The target is neuroglobin.

Target sequence: MELPEPELIRQSWREVSRSPLEHGTVLFARLFDLEPDLLPLFQYNCRQFSSPEDCLSSPEFLDHIRKVMLVIDAAVTNVEDLSSLEEYLAGLGRKHRAVGVKLSSFSTVGESLLYMLEKCLGPAFTPATRAAWSQLYGAVVQAMSRGWGGE

Starting minibinder: GEEEEREERRRRLIRALLEFMINFLIIVINAEIGPELTPERAREFRRLVREYRRAEAEEDDERLERVFDELAEFRREARAEVERRRRERREGQ

The predicted pose of the binder on its target:
């Protein structure tokens, strides 16, 4: 009840993680499409990006994409132990709040993650695999939301 | 053993999350106040970024935690200074 089918998560992620920048770019392109107000947050050397396309091609943002994909990879590696990490995830929620990330943005991030998985996997992104990723992401957000207590 | 492997996986996740958070905090600082940092604050910011890169390269989790805290404190202090200057300009007009 607590966690999704680990084999479905690991199997699907192996394919995605072969090209992390390509797939991470798909994720963020969708994110900016769904929530355009996030684009101004990403400024480097006092330069605002004029478009999501400009942002997604910049070397500085590509490094950010790499870090996000590494976090997902590490989460997949820990998929069977996430319940033991609830206290750390709550602390992470507090850190996200401290840097100004809104809790509502996690819903948009989740939709963007599922979109990227669908585009990468095509027919292999079965309803069962989609449900497994939705459950994993939901569990992570639920644990982090405990850290948002004052929001 | 199995317990040792679990601890290593846990450490990797925590480190990845911390590195992501530090990198994102650096991005936020640049966006909020980067253009308006004094030369002294800009030098301090660059020093903290170098400390982050060093801790990242050495996989030094305790140093990463300290750098996060220092950057968070730097942001709070520098943002207050910038906001005060912004307010003074508005009131001086």
């Amino acid at each position: 009840m607590e966690l999704p089918e680990p084999e479905l998560i690991r199997q699907s992620w192996r394919e995605v993680s072969r090209s992390p920048l390509e797939h991470g770019t798909v994720l963020f392109a969708r994110l900016f499409d769904l929530e355009p107000d996030l684009l101004p947050l990403f400024q480097y050397n006092c330069r605002q990006f004029s478009s999501p396309e400009d942002c997604l091609s910049s070397p500085e943002f590509l490094d950010h994409i790499r870090k996000v994909m590494l976090v997902i990879d590490a989460a997949v590696t820990n998929v069977e132990d996430l319940s033991s990490l609830e206290e750390y995830l709550a602390g992470l929620g507090r850190k996200h709040r401290a840097v100004g990330v809104k809790l509502s943005s996690f819903s948009t991030v989740g939709e963007s993650l599922l979109y990227m998985l669908e585009k990468c996997l095509g027919p292999a992104f079965t309803p069962a695999t989609r449900a497994a990723w939705s459950q994993l992401y939901g569990a992570v957000v639920q644990a982090m939301s405990r850290g948002w207590g004052g929001e | 053993g199995e317990e040792e492997e679990r601890e290593e996986r846990r450490r990797r996740l925590i480190r990845a999350l911390l590195e992501f958070m530090i990198n994102f905090l650096i991005i936020v600082i640049n966006a909020e106040i980067g253009p308006e940092l004094t030369p002294e604050r800009a030098r301090e910011f660059r020093r903290l970024v170098r400390e982050y890169r060093r801790a990242e390269a050495e996989e030094d989790d305790e140093r990463l935690e300290r750098v996060f805290d220092e950057l968070a404190e730097f942001r709070r202090e520098a943002r207050a200074e910038v906001e005060r200057r912004r307010r003074e300009r508005r009131e001086g007009q």

Nothing here is measured in a lab: the structures are computed, and each effect is judged from how a model rates the predicted interface.

What happens with L17Q and I27V? The model finds this candidate far less likely to bind. On the binder's first helix, Leu17 rests against target Val71 and Leu92, and Ile27 against target Phe42, Tyr44 and His64. The mutated binder sits differently, with Gln17 grazing target His96 and Val27 moved to target Tyr88. Neither mutation can be blamed alone, and the starting design remains the incumbent.

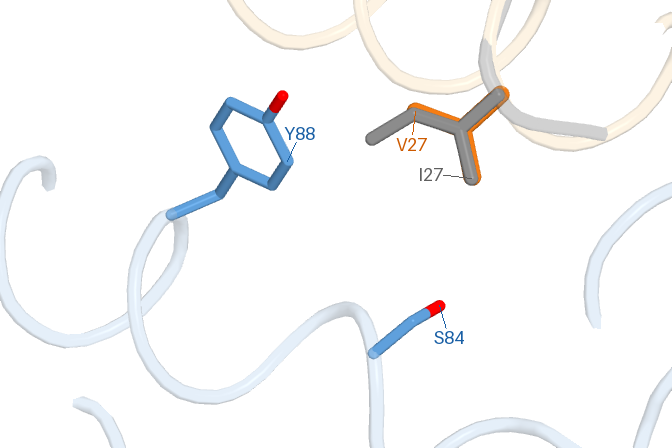
I27V in overlaid designs, with the old side chain gray, the new one orange, and target Ser84 and Tyr88 blue. Here and below, any dashes link polar atoms that lie close in one sampled model; the text follows the consensus of the predictions, so the two can differ.

How does E56L fare? Binding becomes far less likely by the model, so the mutation is dropped. Leucine cannot keep the salt bridge from Glu56, on the second helix, to target Lys67. The binder shifts and loses contacts elsewhere, suggesting that this charge pair helps position it.

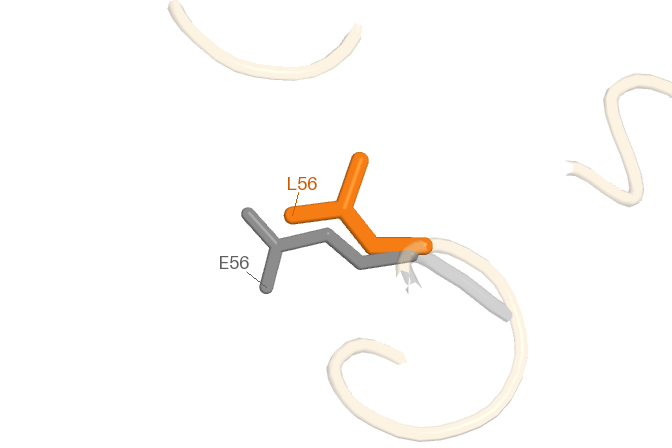
E56L, with the two designs overlaid.

What does A72L do? It makes the design more likely to bind in the prediction and is carried forward. Neither alanine nor leucine at this third-helix position touches the target steadily, so the contacts do not explain the gain.

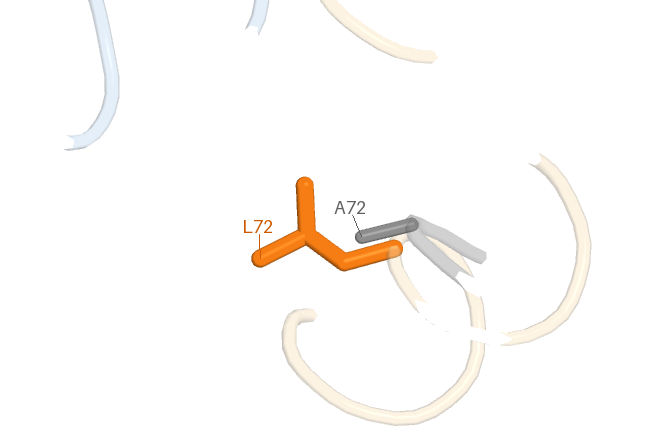
A72L on the binder.

What about L17Q with I27F? This candidate is modelled as more likely to bind and becomes the incumbent. Gln17 keeps leucine's neighbours, target Val71, Tyr88 and Leu92. Phe27 retains target Phe42, Tyr44 and His64 and also reaches Glu60. A larger ring plausibly suits that aromatic patch, though its effect is not isolated.

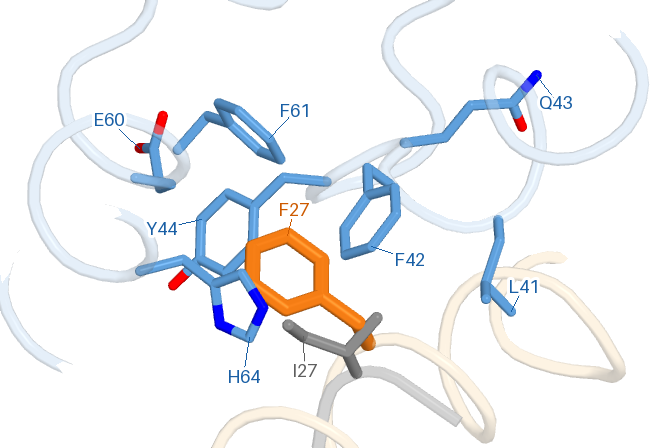
I27F among target Phe42, Tyr44, Glu60 and His64.

What follows from F20Q, L25I and L72A? Predicted binding is far less likely, and all three are discarded. In the incumbent, Phe20 lies against target His64, Val68 and Val71, Leu25 against target Val99, and Leu72 now against target Ala98. The model cannot place the candidate reliably. Losing the ring at position 20 is one possible cause, but the earlier helpful A72L is also undone.

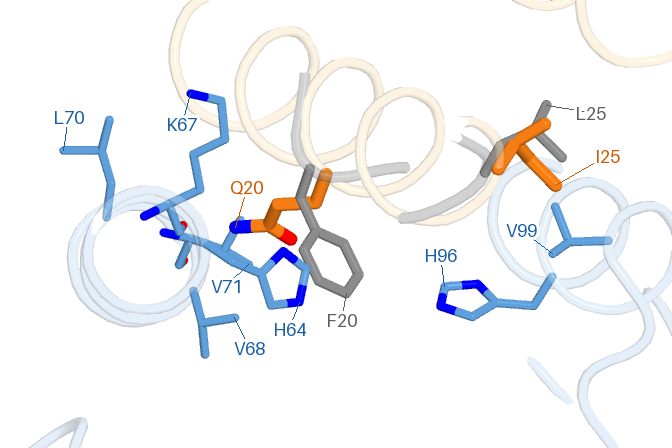
F20Q and L25I overlaid on the incumbent's pose, near target His64, Val68, Val71 and Val99.

Does L13Y change anything? By the model, binding is about as likely as before, so Leu13 stays. Tyrosine keeps target Ala74 and Ala75 while trading Asn78 for Leu85 and Leu89. There seems to be room for a ring here, but no reward for one.

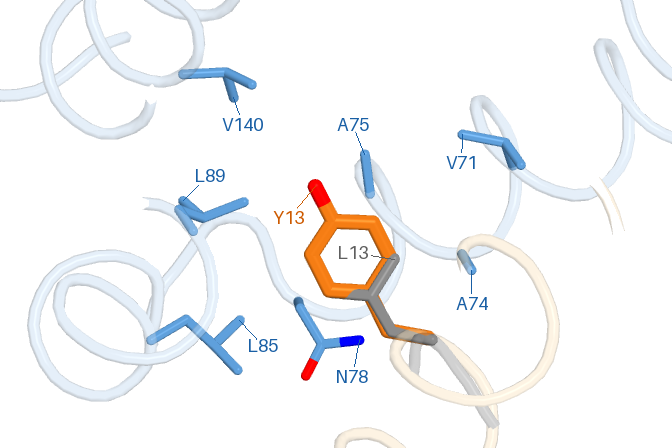
L13Y beside target Ala74, Ala75, Leu85 and Leu89.

How do R10Y and R75W work out? The pair leaves the design less likely to bind, by the model, and is not kept. Tyr10 adds packing with target Asn78 and Asp81 and a hydrogen bond to Ser84. On the third helix, however, Trp75 merely leans on target Val99, whereas Arg75 hydrogen-bonds to the backbone of target Ala98 and Val99. Losing those bonds, along with contacts to target Leu41, may outweigh the additions.

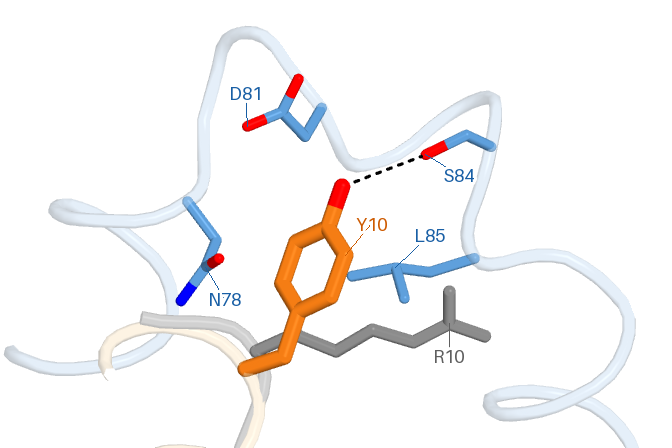
R10Y with target Asn78, Asp81, Ser84 and Leu85.

What comes of Q17M, F20Y and Y52F? The model rates binding more likely, and all three enter the incumbent. Tyr20 preserves phenylalanine's packing and adds a hydrogen bond to target His96. Met17 keeps target Leu92 and exchanges Val71 and Tyr88 for Leu89, while binder position 52 still only brushes target Lys67. The new hydrogen bond is an appealing explanation, but the credit belongs to the group.

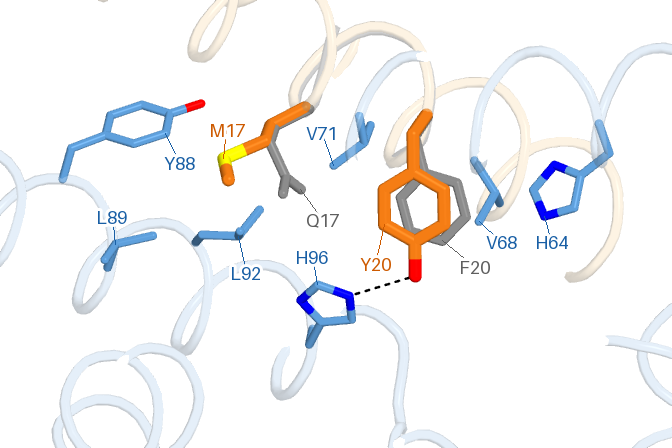
F20Y and Q17M amid target His64, Val68, Leu89, Leu92 and His96.

And M21N with N30Y? This candidate is far less likely to bind in the model's view, so the incumbent stands. Met21 nestles against target Leu92, Lys95 and His96, while binder Asn30 skims the target loop around Tyr44. No dependable placement emerges for the candidate. A short polar side chain may serve poorly at position 21, though the bulkier Tyr30 could also contribute.

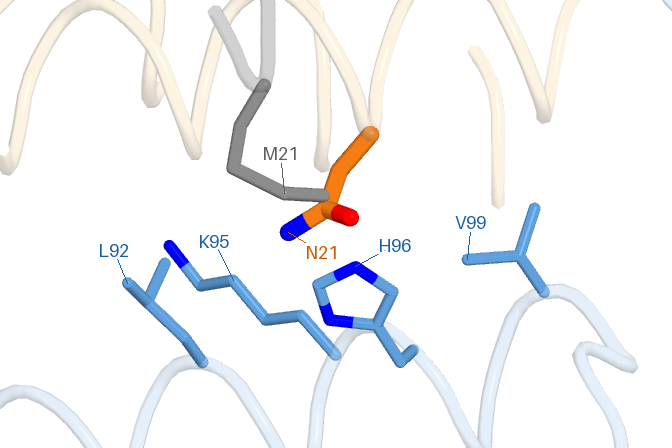
M21N near target Leu92, Lys95, His96 and Val99.

Where do M21I, N23D and E32I lead? The predicted chance of binding hardly moves, and the set is left behind. Ile21 stays hydrophobic, holding target Lys95 and His96 and swapping Leu92 for Val99. Asp23 keeps asparagine's hydrogen bond to target His64 but brings a negative charge near target Asp63. Binder position 32 has no lasting contact either way. Gains and costs may cancel.

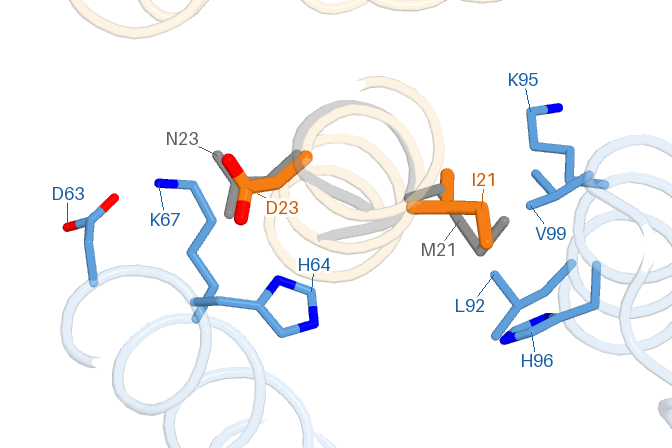
M21I and N23D with target Asp63, His64, Lys95, His96 and Val99.

What is the effect of L13G, I14E and F52W? The model finds binding about equally likely, and none is adopted. Gly13 gives up most of leucine's packing, Glu14 keeps target Tyr88 and adds Leu85, and Trp52 settles against target Lys67. Either the new contacts compensate, or the side chain at position 13 matters little.

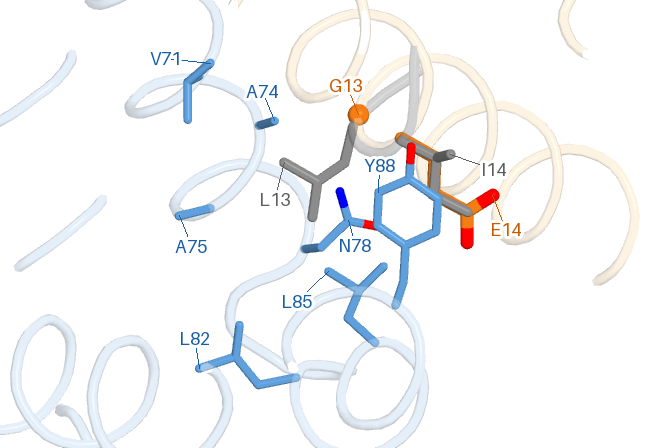
L13G and I14E near target Ala74, Leu85 and Tyr88.

How does the design respond to M17T, M21I and R66E? It becomes more likely to bind by the model, giving a new incumbent. Thr17 keeps target Leu92, trades Leu89 for Val71 and hydrogen-bonds to Tyr88. Ile21 again meets target Lys95, His96 and Val99, while binder position 66 makes no steady contact before or after. Threonine's methyl and hydroxyl may suit its partly polar surroundings, but no candidate tests it alone.

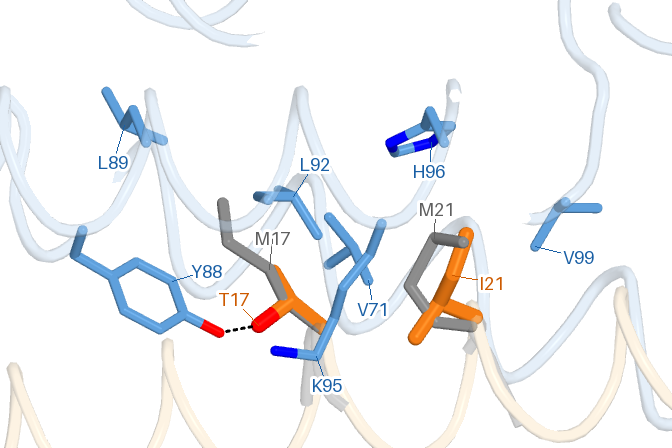
M21I and M17T against target Val71, Tyr88, Leu92, His96 and Val99.

Does A31I make a difference? Modelled binding is about as likely as for the incumbent, which keeps Ala31. The contact moves from target Leu41 to Cys46, apparently an even exchange at this end of the first helix.

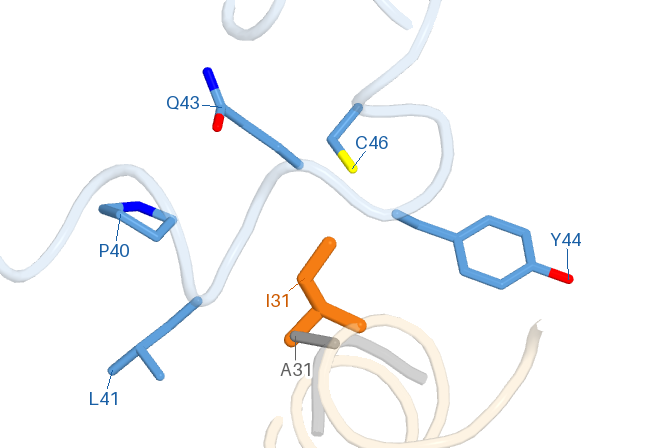
A31I near target Leu41 and Cys46.

What do E19M and R53Y bring? They leave the predicted likelihood of binding essentially level and are set aside. Met19 lies against target Lys67, which glutamate only grazes, and Tyr53 gains a faint touch with target Tyr44. These peripheral contacts seem to add little.

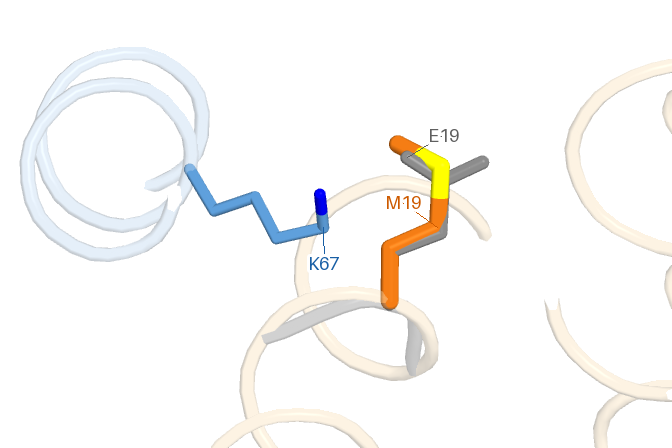
E19M beside target Lys67.

What if R9T, I14Y and F24T come together? The candidate is less likely to bind, according to the model, and the incumbent holds. Phe24 fits among target Leu41, Phe42, His64, Val99 and Val101, whereas threonine scarcely reaches His64 and Val99. Thr9 gains a hydrogen bond to target Asn78 but loses arginine's salt bridge to Asp81. Tyr14 adds target Leu92, while binder Thr17 loses its bond to target Tyr88. Emptying the hydrophobic pocket is a plausible cause, though the effects cannot be separated.

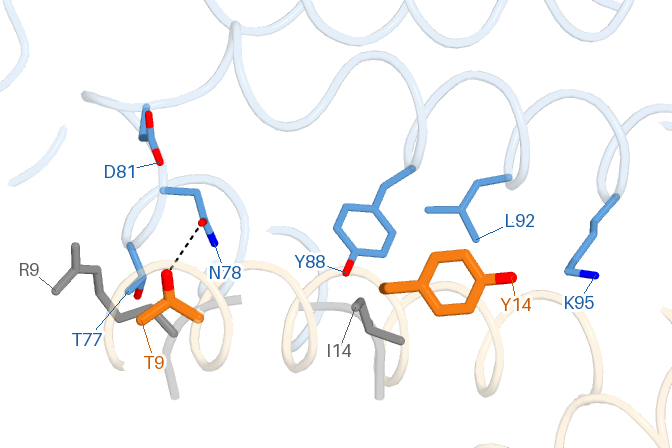
R9T and I14Y with target Asn78, Asp81, Tyr88 and Leu92.

How about N23A and R53K? The model sees binding as roughly no more or less likely, so neither is retained. Ala23 still touches target Lys67 but loses the hydrogen bond to His64, which therefore looks dispensable. Binder position 53 has no steady partner in either form.

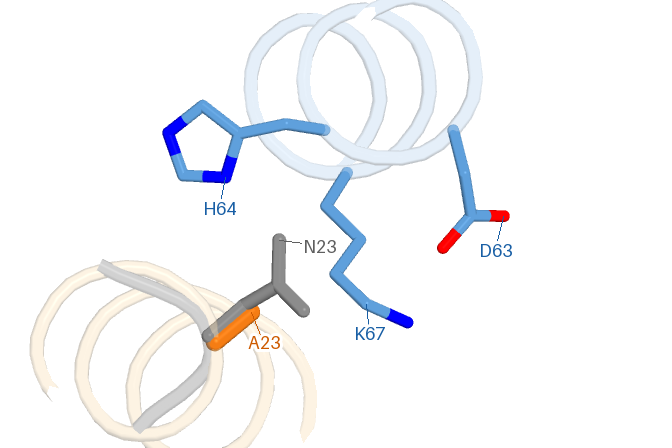
N23A near target Asp63, His64 and Lys67.

Which design comes out best overall? It is the incumbent carrying L17T, F20Y, M21I, I27F, Y52F, R66E and A72L relative to the start. The model rates it far more likely to bind than the starting design and is confident of its interface.

Final sequence: GEEEEREERRRRLIRATLEYIINFLIFVINAEIGPELTPERAREFRRLVREFRRAEAEEDDERLEEVFDELLEFRREARAEVERRRRERREGQ

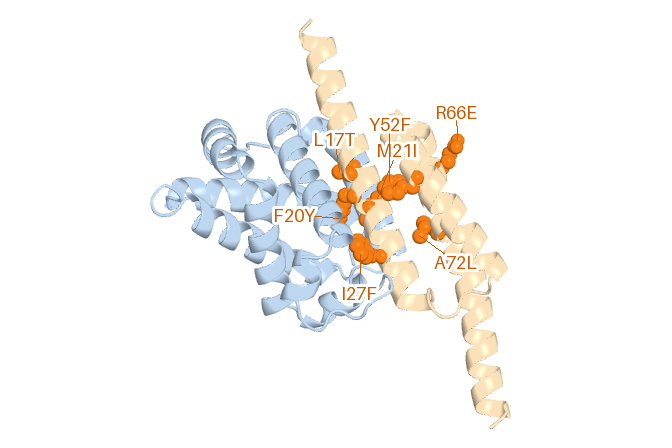
The final complex, with the target pale blue, the binder pale orange and side chains that differ from the start as orange spheres.

What, then, does neuroglobin want from a binder? The predictions favor a helix with a largely hydrophobic face and aromatic rings at positions 20, 24 and 27. Tyr20 packs by target Val68 and Val71 and bonds to His96, Phe24 fills the space by target Phe42 and Val99, and Phe27 meets target Phe42, Phe61 and His64. Alongside them, methionine or isoleucine suits position 21. Position 17 accepts varied side chains, with threonine bonding to target Tyr88 in the best design, and leucine is preferred to alanine at 72.

Around this core, the favored designs keep salt bridges from binder Glu56, Glu65 and Arg9 to target Lys67, Lys95 and Asp81 respectively, plus binder Arg75's bonds to the target backbone. Of these, only Glu56 is tested alone. The predictions argue against removing such anchors or putting smaller polar residues at 20, 21 or 24, although that evidence comes mostly from combined mutations. Extra bulk at 13 or 31 brings no clear predicted benefit.